# Nanobody variants against a TetR family regulator

The target was a TetR family transcriptional regulator from Lactobacillaceae.

Target sequence: MQKRAEEKQVIFSSLKEALLQLLDQKSFEKITISQLVTTAGVARSTFYRHFTDKLDFVRFLIQQELTAFDQQYHPQTIKERFQKEYMREVWRYLLRDQRAVLGLERAGLSYLYLEELNKHLLTLYPYTMTTEEQIELFGLAGAQYNIIFNLFVKKHH

Starting nanobody, numbered sequentially along the chain: EVQLLESGGGLVQPGGSLRLSCAASGFTSSYSMMSWVRQAPGKGPEWVSGIFERPEATYYADSVKGRFTISRDNSKNTLYLQMNSLRAEDTAVYYCAKAVFDDSGNFHYYRGQGTLVTVSS

All structures and binding outcomes here were computed, and none was tested by experiment.

## Round 1: Met33 to Thr, Arg54 to Tyr

Swapping Met33 to Thr in CDR1 and Arg54 to Tyr in CDR2 gave a large predicted loss against the starting design. Met33 had rested on the target's Thr123. Arg54 had formed a salt bridge with target Asp56, hydrogen bonded to the His50 backbone and lain against Phe51 and Phe60. The variant could not be placed reliably, but losing the positive charge was a plausible cost.

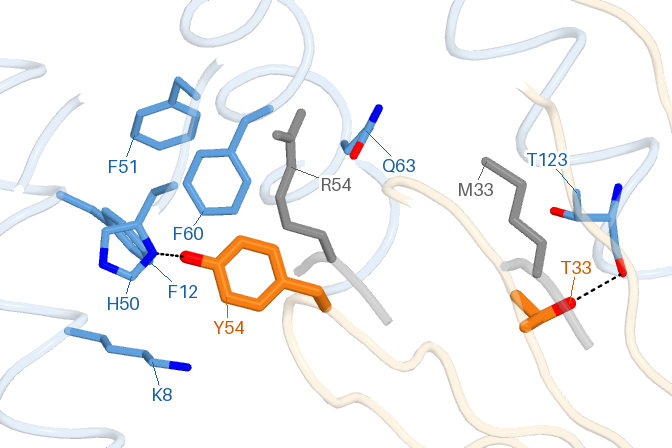
Arg54 to Tyr and Met33 to Thr near target His50, Phe60 and Thr123, with old side chains in gray, new ones in orange and target residues in blue. Here and below, any dashes link polar atoms that lie close in one sampled model; the text counts only contacts that most of the models share.

## Round 2: Arg54 to Asn, Pro55 to Phe

With Arg54 changed to Asn and Pro55 to Phe, the nanobody was predicted to bind worse. Pro55 had fitted against a target helix at Phe60, Gln63, Gln64 and Thr67. No dependable pose emerged. Phenylalanine may have been too bulky there, while the short, neutral asparagine could not replace arginine's salt bridge.

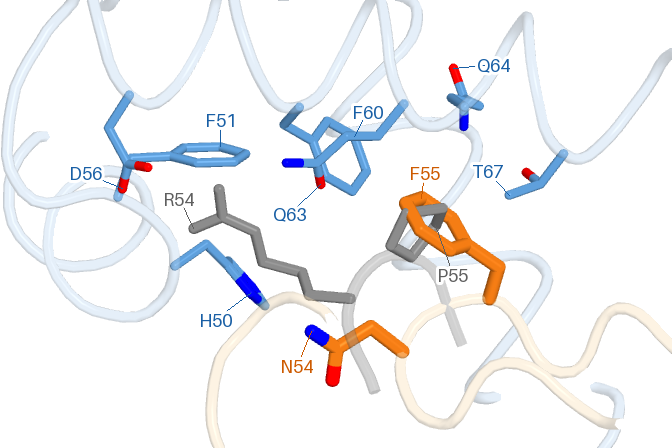
Pro55 to Phe and Arg54 to Asn, with target Asp56, Phe60, Gln63 and Thr67.

## Round 3: Tyr59 to Arg, Phe107 to Pro

A large predicted loss followed the swaps of Tyr59 to Arg in CDR2 and Phe107 to Pro in CDR3. Tyr59 had lain along target Thr67, Asp70 and Gln71, hydrogen bonding to the Thr67 backbone, and Phe107 had covered target Leu122. The new contacts were uncertain. Both swaps removed aromatic surface, and proline may also have distorted the loop.

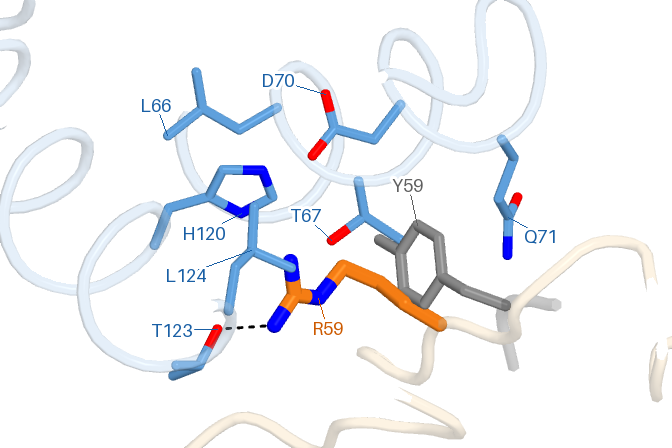
Tyr59 to Arg beside target Thr67, Asp70 and Gln71.

## Round 4: Phe52 to His, Ala57 to His

Changing both Phe52 and Ala57 to His in CDR2 made predicted binding much worse. Phe52 had spanned target Thr67, His120 and Thr123, whereas Ala57 had only grazed Thr67 and Gln71. The model settled on no clear pose, so a more polar ring at 52 and crowding at 57 both remained possible causes.

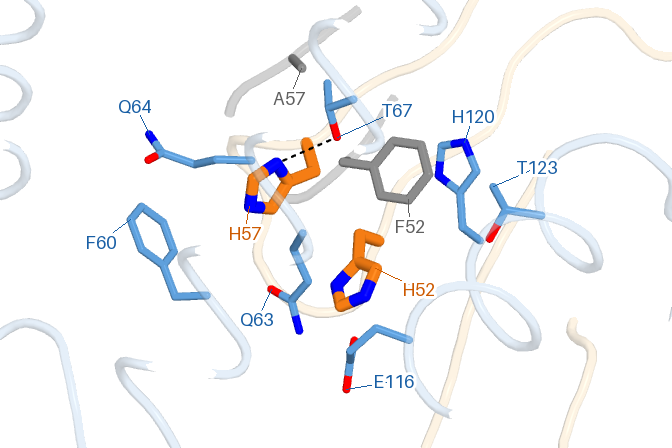
Phe52 to His and Ala57 to His, with target Gln64, Thr67, His120 and Thr123.

## Round 5: Met33 to Val, Phe107 to Leu

The variant carrying Met33 to Val and Phe107 to Leu was predicted to bind far worse. The original side chains had met the target's Thr123 and Leu122, respectively. Both replacements were hydrophobic but smaller, suggesting that reach or shape mattered on this helix, although there was no trustworthy pose to confirm it.

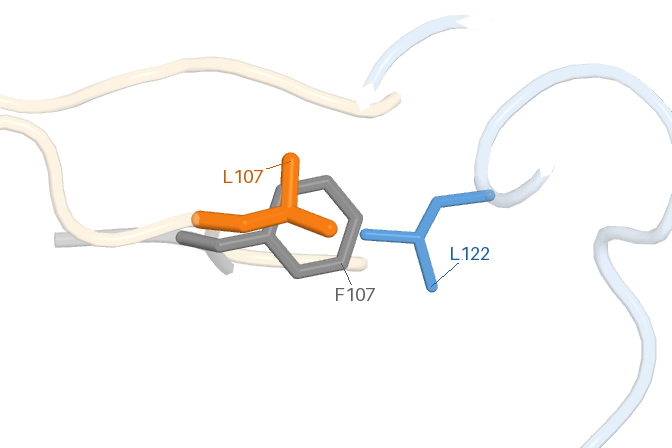
Phe107 to Leu beside target Leu122, with the variant laid onto the earlier design's pose.

## Round 6: Phe107 to Ala, Tyr109 to Leu

Two CDR3 swaps, Phe107 to Ala and Tyr109 to Leu, produced a large predicted loss. Phe107 had contacted target Leu122, and Tyr109 had leaned on the target loop at Pro126 and Tyr127. Flat aromatic rings often pair well with proline, and leucine offers no such face. The variant's position was unresolved, and neither swap could be blamed alone.

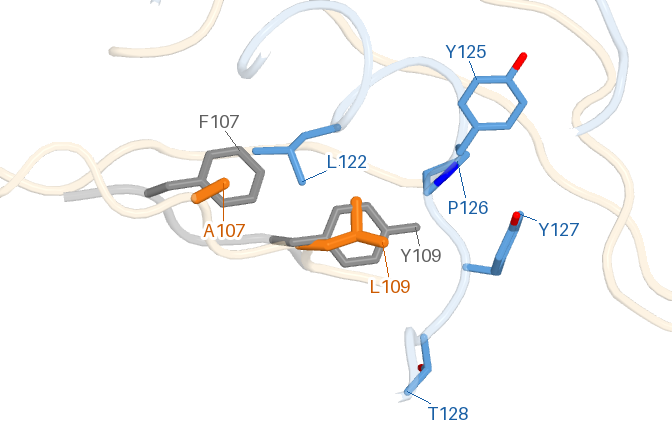
Tyr109 to Leu and Phe107 to Ala overlaid on the earlier pose, near target Leu122, Pro126 and Tyr127.

## Round 7: Ala57 to Tyr, Tyr59 to His

Predicted binding fell sharply when Ala57 went to Tyr and Tyr59 to His. Both had faced target Thr67 and Gln71, the alanine only lightly. A large ring at 57 may have crowded that helix, and histidine may have lacked the reach of Tyr59, but the new arrangement could not be modelled with confidence.

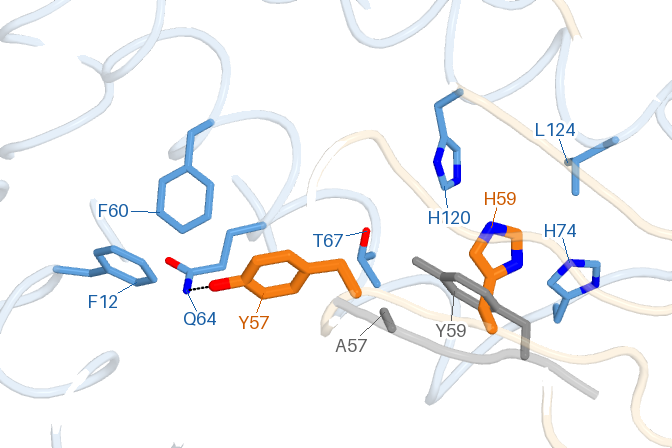
Tyr59 to His and Ala57 to Tyr, with target Gln64, Thr67, His74 and Leu124.

## Round 8: Phe101 to Val, Gly105 to Asn

Swapping Phe101 to Val and Gly105 to Asn in CDR3 brought a predicted loss. Phe101 had lain against target Lys119, whose long carbon chain can support a ring, while Gly105 had no lasting target contact. With no reliable pose, reduced packing and altered loop flexibility could not be told apart. The starting nanobody remained the best design so far.

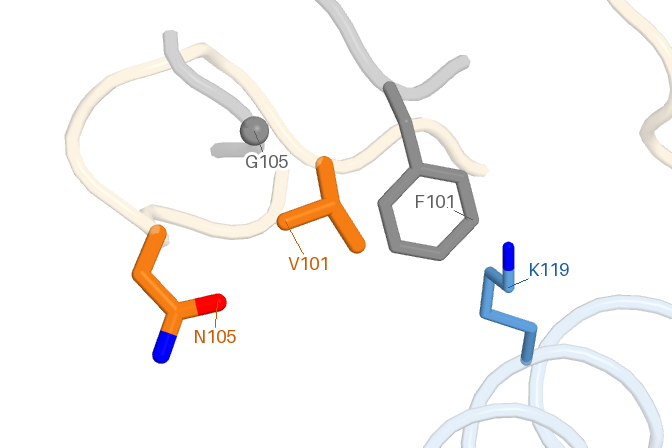
Phe101 to Val and Gly105 to Asn superimposed on the earlier pose, with target Lys119.

## Round 9: Met33 to His, Val100 to Ser

Changing Met33 to His in CDR1 and Val100 to Ser in CDR3 gave a large predicted gain. His33 sat on target Thr123 as methionine had, and position 100 made no steady contact before or after. Elsewhere, the binder's Phe107 now reached Thr123 too.

A rigid, polar ring may have suited the threonine, or serine may have helped CDR3 settle, but these small contact changes did not explain the size of the gain. Both swaps were carried into the best design so far.

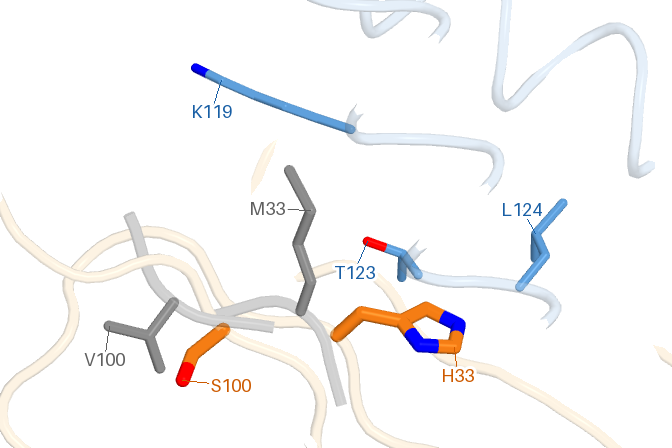
Met33 to His and Val100 to Ser, with target Lys119, Thr123 and Leu124.

## Round 10: Phe52 to Glu, Arg54 to His

Against the updated design, Phe52 to Glu with Arg54 to His was predicted to bind much worse. Phe52 had still touched target Thr67, His120 and Thr123, and Arg54 had paired with target Asp56 beside Phe60. No convincing pose was found. Putting a charge in the ring's place and giving up the salt bridge could each have been costly.

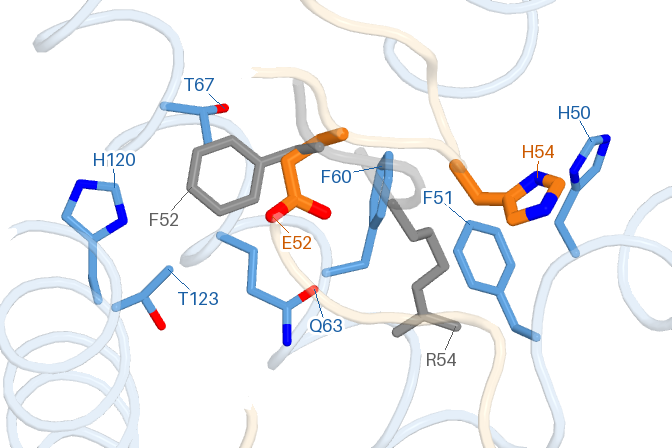
Arg54 to His and Phe52 to Glu laid onto the earlier pose, near target Phe60, Thr67 and His120.

## Round 11: Phe52 to Tyr, Arg54 to Gln, Pro55 to Tyr

Together, Phe52 to Tyr, Arg54 to Gln and Pro55 to Tyr caused a large predicted loss. Tyr52 kept target Thr67 and His120 and added a hydrogen bond to His120, but lost Thr123. Gln54 merely brushed target His50, with no salt bridge to Asp56 or contact with Phe60. Tyr55 retained target Phe60 and Gln63 but not Gln64 or Thr67. The added hydrogen bond apparently could not offset the thinner contact across CDR2.

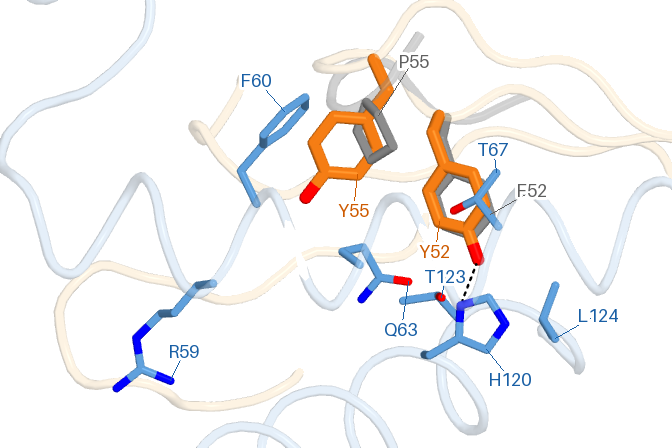
Pro55 to Tyr and Phe52 to Tyr, with target Phe60, Gln63, Thr67 and His120.

## Round 12: Glu56 to Leu, Ala57 to Tyr, Tyr59 to Met

The nanobody was predicted to bind far worse after swapping Glu56 to Leu, Ala57 to Tyr and Tyr59 to Met. In the best design so far, Glu56 formed a salt bridge with target Lys8, Ala57 skimmed Thr67 and Gln71, and Tyr59 met target Asp70, Gln71, His74 and Leu124. Leucine could not keep the charge pair, though the uncertain pose left each swap's share unknown.

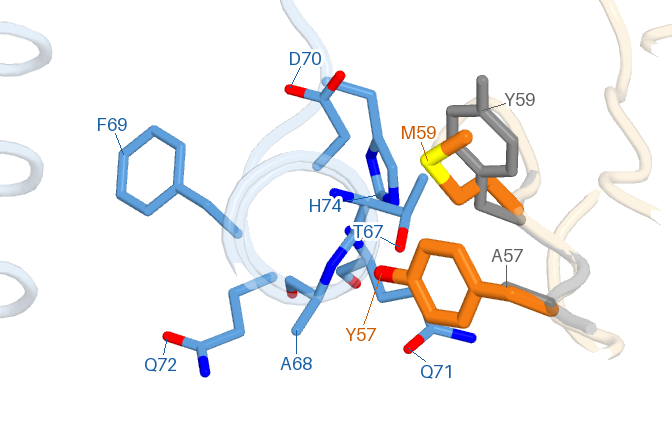
Tyr59 to Met and Ala57 to Tyr overlaid on the earlier pose, along target Thr67, Asp70, Gln71 and His74.

## Round 13: Tyr31 to Lys, Phe52 to Ile

A predicted loss came from pairing Tyr31 to Lys in CDR1 with Phe52 to Ile. Tyr31 had rested on target Gln63, whereas lysine found no stable partner. Ile52 held target Thr67 but let go of His120 and Thr123, and the binder's Phe107 also lost Thr123. Isoleucine seemed too short to span the surface that the ring had covered.

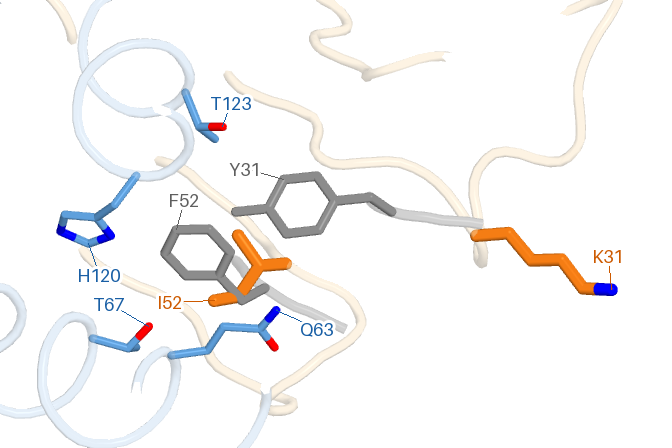
Phe52 to Ile and Tyr31 to Lys, with target Gln63, Thr67, His120 and Thr123.

## Round 14: Ala57 to Leu, Ala99 to Gly

Swapping Ala57 to Leu and, in CDR3, Ala99 to Gly made predicted binding worse. Leu57 reached target Phe60, Gln63 and Gln64, but the binder's Pro55 lost those same residues. Gly99 gave up alanine's contact with target Thr123.

Hydrogen bonds appeared from Tyr31 to target Thr123 and from Arg54 to target Gln63, and Glu56 pressed against target Lys8, yet these did not compensate. Leucine appeared to have displaced a neighbour instead of enlarging the interface.

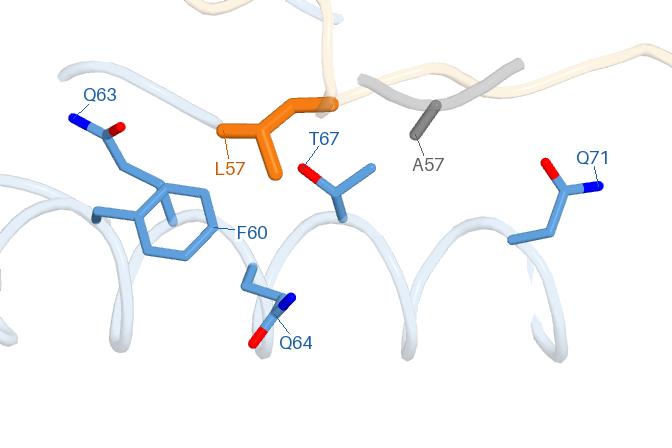
Ala57 to Leu beside target Phe60, Gln63, Gln64, Thr67 and Gln71.

## Round 15: Pro55 to Thr, Glu56 to Asp, Asp103 to Ser

With Pro55 changed to Thr, Glu56 to Asp and Asp103 to Ser, the nanobody was predicted to bind better. Thr55 stayed against target Phe60, Gln63 and Gln64 and hydrogen bonded to Thr67, which proline's side chain cannot do. The binder's Asp56 kept the salt bridge to target Lys8, and position 103 in CDR3 had no steady contact either way.

Elsewhere, His33 gained target Leu124, framework Val37 gained Pro126, and Arg54 hydrogen bonded to Gln63. Tyr59 lost target Gln71, and Tyr109 lost target Tyr127. The threonine hydroxyl was a plausible contributor, though it was not tested alone. All three swaps were kept.

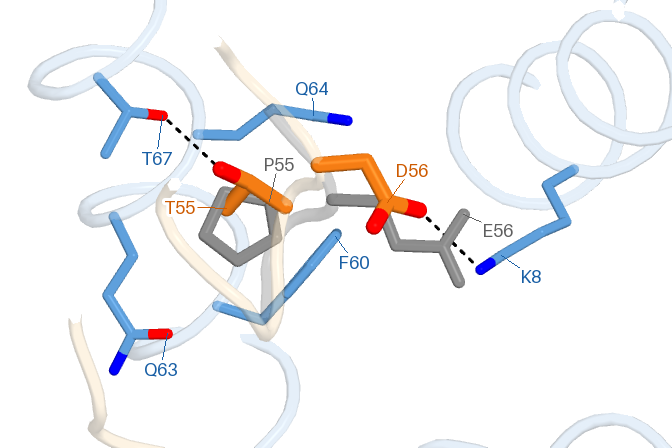
Pro55 to Thr and Glu56 to Asp, with target Lys8, Phe60, Gln63, Gln64 and Thr67.

## Round 16: Ser35 to Ile, Asp56 to Glu

A predicted gain followed the swaps of Ser35 to Ile in CDR1 and the binder's Asp56 back to Glu. Serine had made no lasting contact, whereas Ile35 reached target Pro126, a good match for a hydrophobic side chain. Either acid at 56 paired with target Lys8. Thr55 added packing against target Thr67, and Arg54 lost its hydrogen bond to Gln63. Filling space beside Pro126 may have helped, but the two swaps were not separated, and both entered the best design so far.

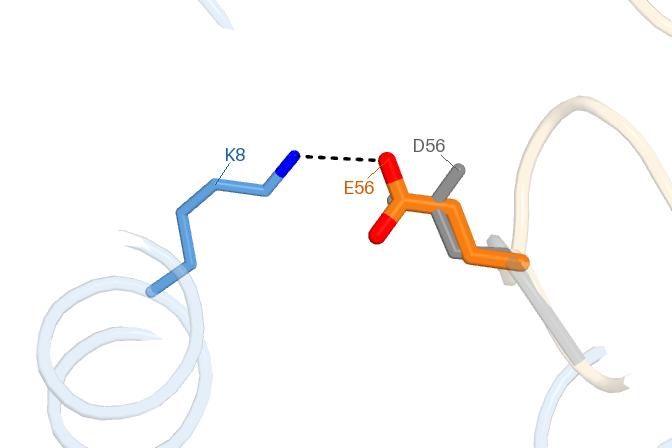
The binder's Asp56 to Glu swap beside target Lys8.

## Round 17: Phe52 to Asn, Arg54 to Glu, Tyr59 to Arg

Combining Phe52 to Asn, Arg54 to Glu and Tyr59 to Arg led to a large predicted loss. Phe52 had contacted target Thr67, Asp70, His120 and Leu124, and Tyr59 had rested on His74. Arg54 had engaged target Asp56, Phe60 and the His50 backbone. The variant had no reliable placement, but it lacked two aromatic rings, and Glu54 would be expected to repel target Asp56. These swaps were dropped.

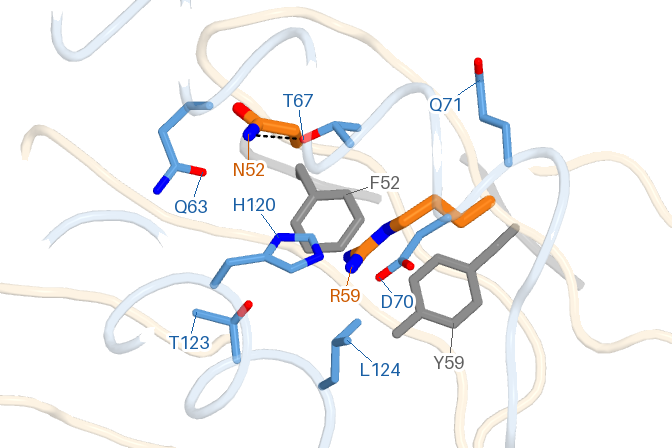
Tyr59 to Arg and Phe52 to Asn, with target Thr67, Asp70, His120 and Leu124.

## The resulting nanobody

The best design overall came from round 16 and was predicted to bind far better than the start, with a confidently modelled interface. It carried Met33 to His, Ser35 to Ile, Pro55 to Thr, Val100 to Ser and Asp103 to Ser.

Final sequence: EVQLLESGGGLVQPGGSLRLSCAASGFTSSYSHMIWVRQAPGKGPEWVSGIFERTEATYYADSVKGRFTISRDNSKNTLYLQMNSLRAEDTAVYYCAKASFDSSGNFHYYRGQGTLVTVSS

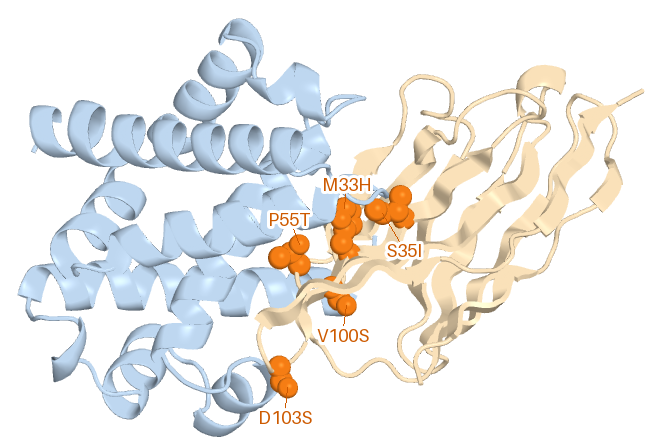
The whole final complex, with the target in pale blue, the binder in pale orange and side chains that differ from the start as orange spheres.

## What the predictions favored

Along the target helix bearing Asp56 and Gln71, the predictions favored a CDR2 that combined charge pairs, aromatic rings and compact side chains. Arg54 paired with target Asp56, and an acid at binder position 56 paired with target Lys8. Phe52 linked target Thr67 to His120 and Leu124, while Tyr59 and framework Trp47 met target His74. Small residues suited 55 and 57, with Thr55 adding a hydrogen bond.

Around target Lys119 to Pro126, the models favored close packing. His33 lay on Thr123 and hydrogen bonded to its backbone, with the binder's Ala99, Phe101 and Phe107 gathered on the same residue. Ile35, Val37, Trp47 and Tyr109 gave target Pro126 a hydrophobic and aromatic surround.

The predictions argued against removing the positive charge at 54, putting bulky side chains at 55 or 57, and replacing the aromatic residues at 52, 59, 101, 107 or 109. Because every round combined swaps, that advice was best supported at positions changed repeatedly, especially 52 and 54.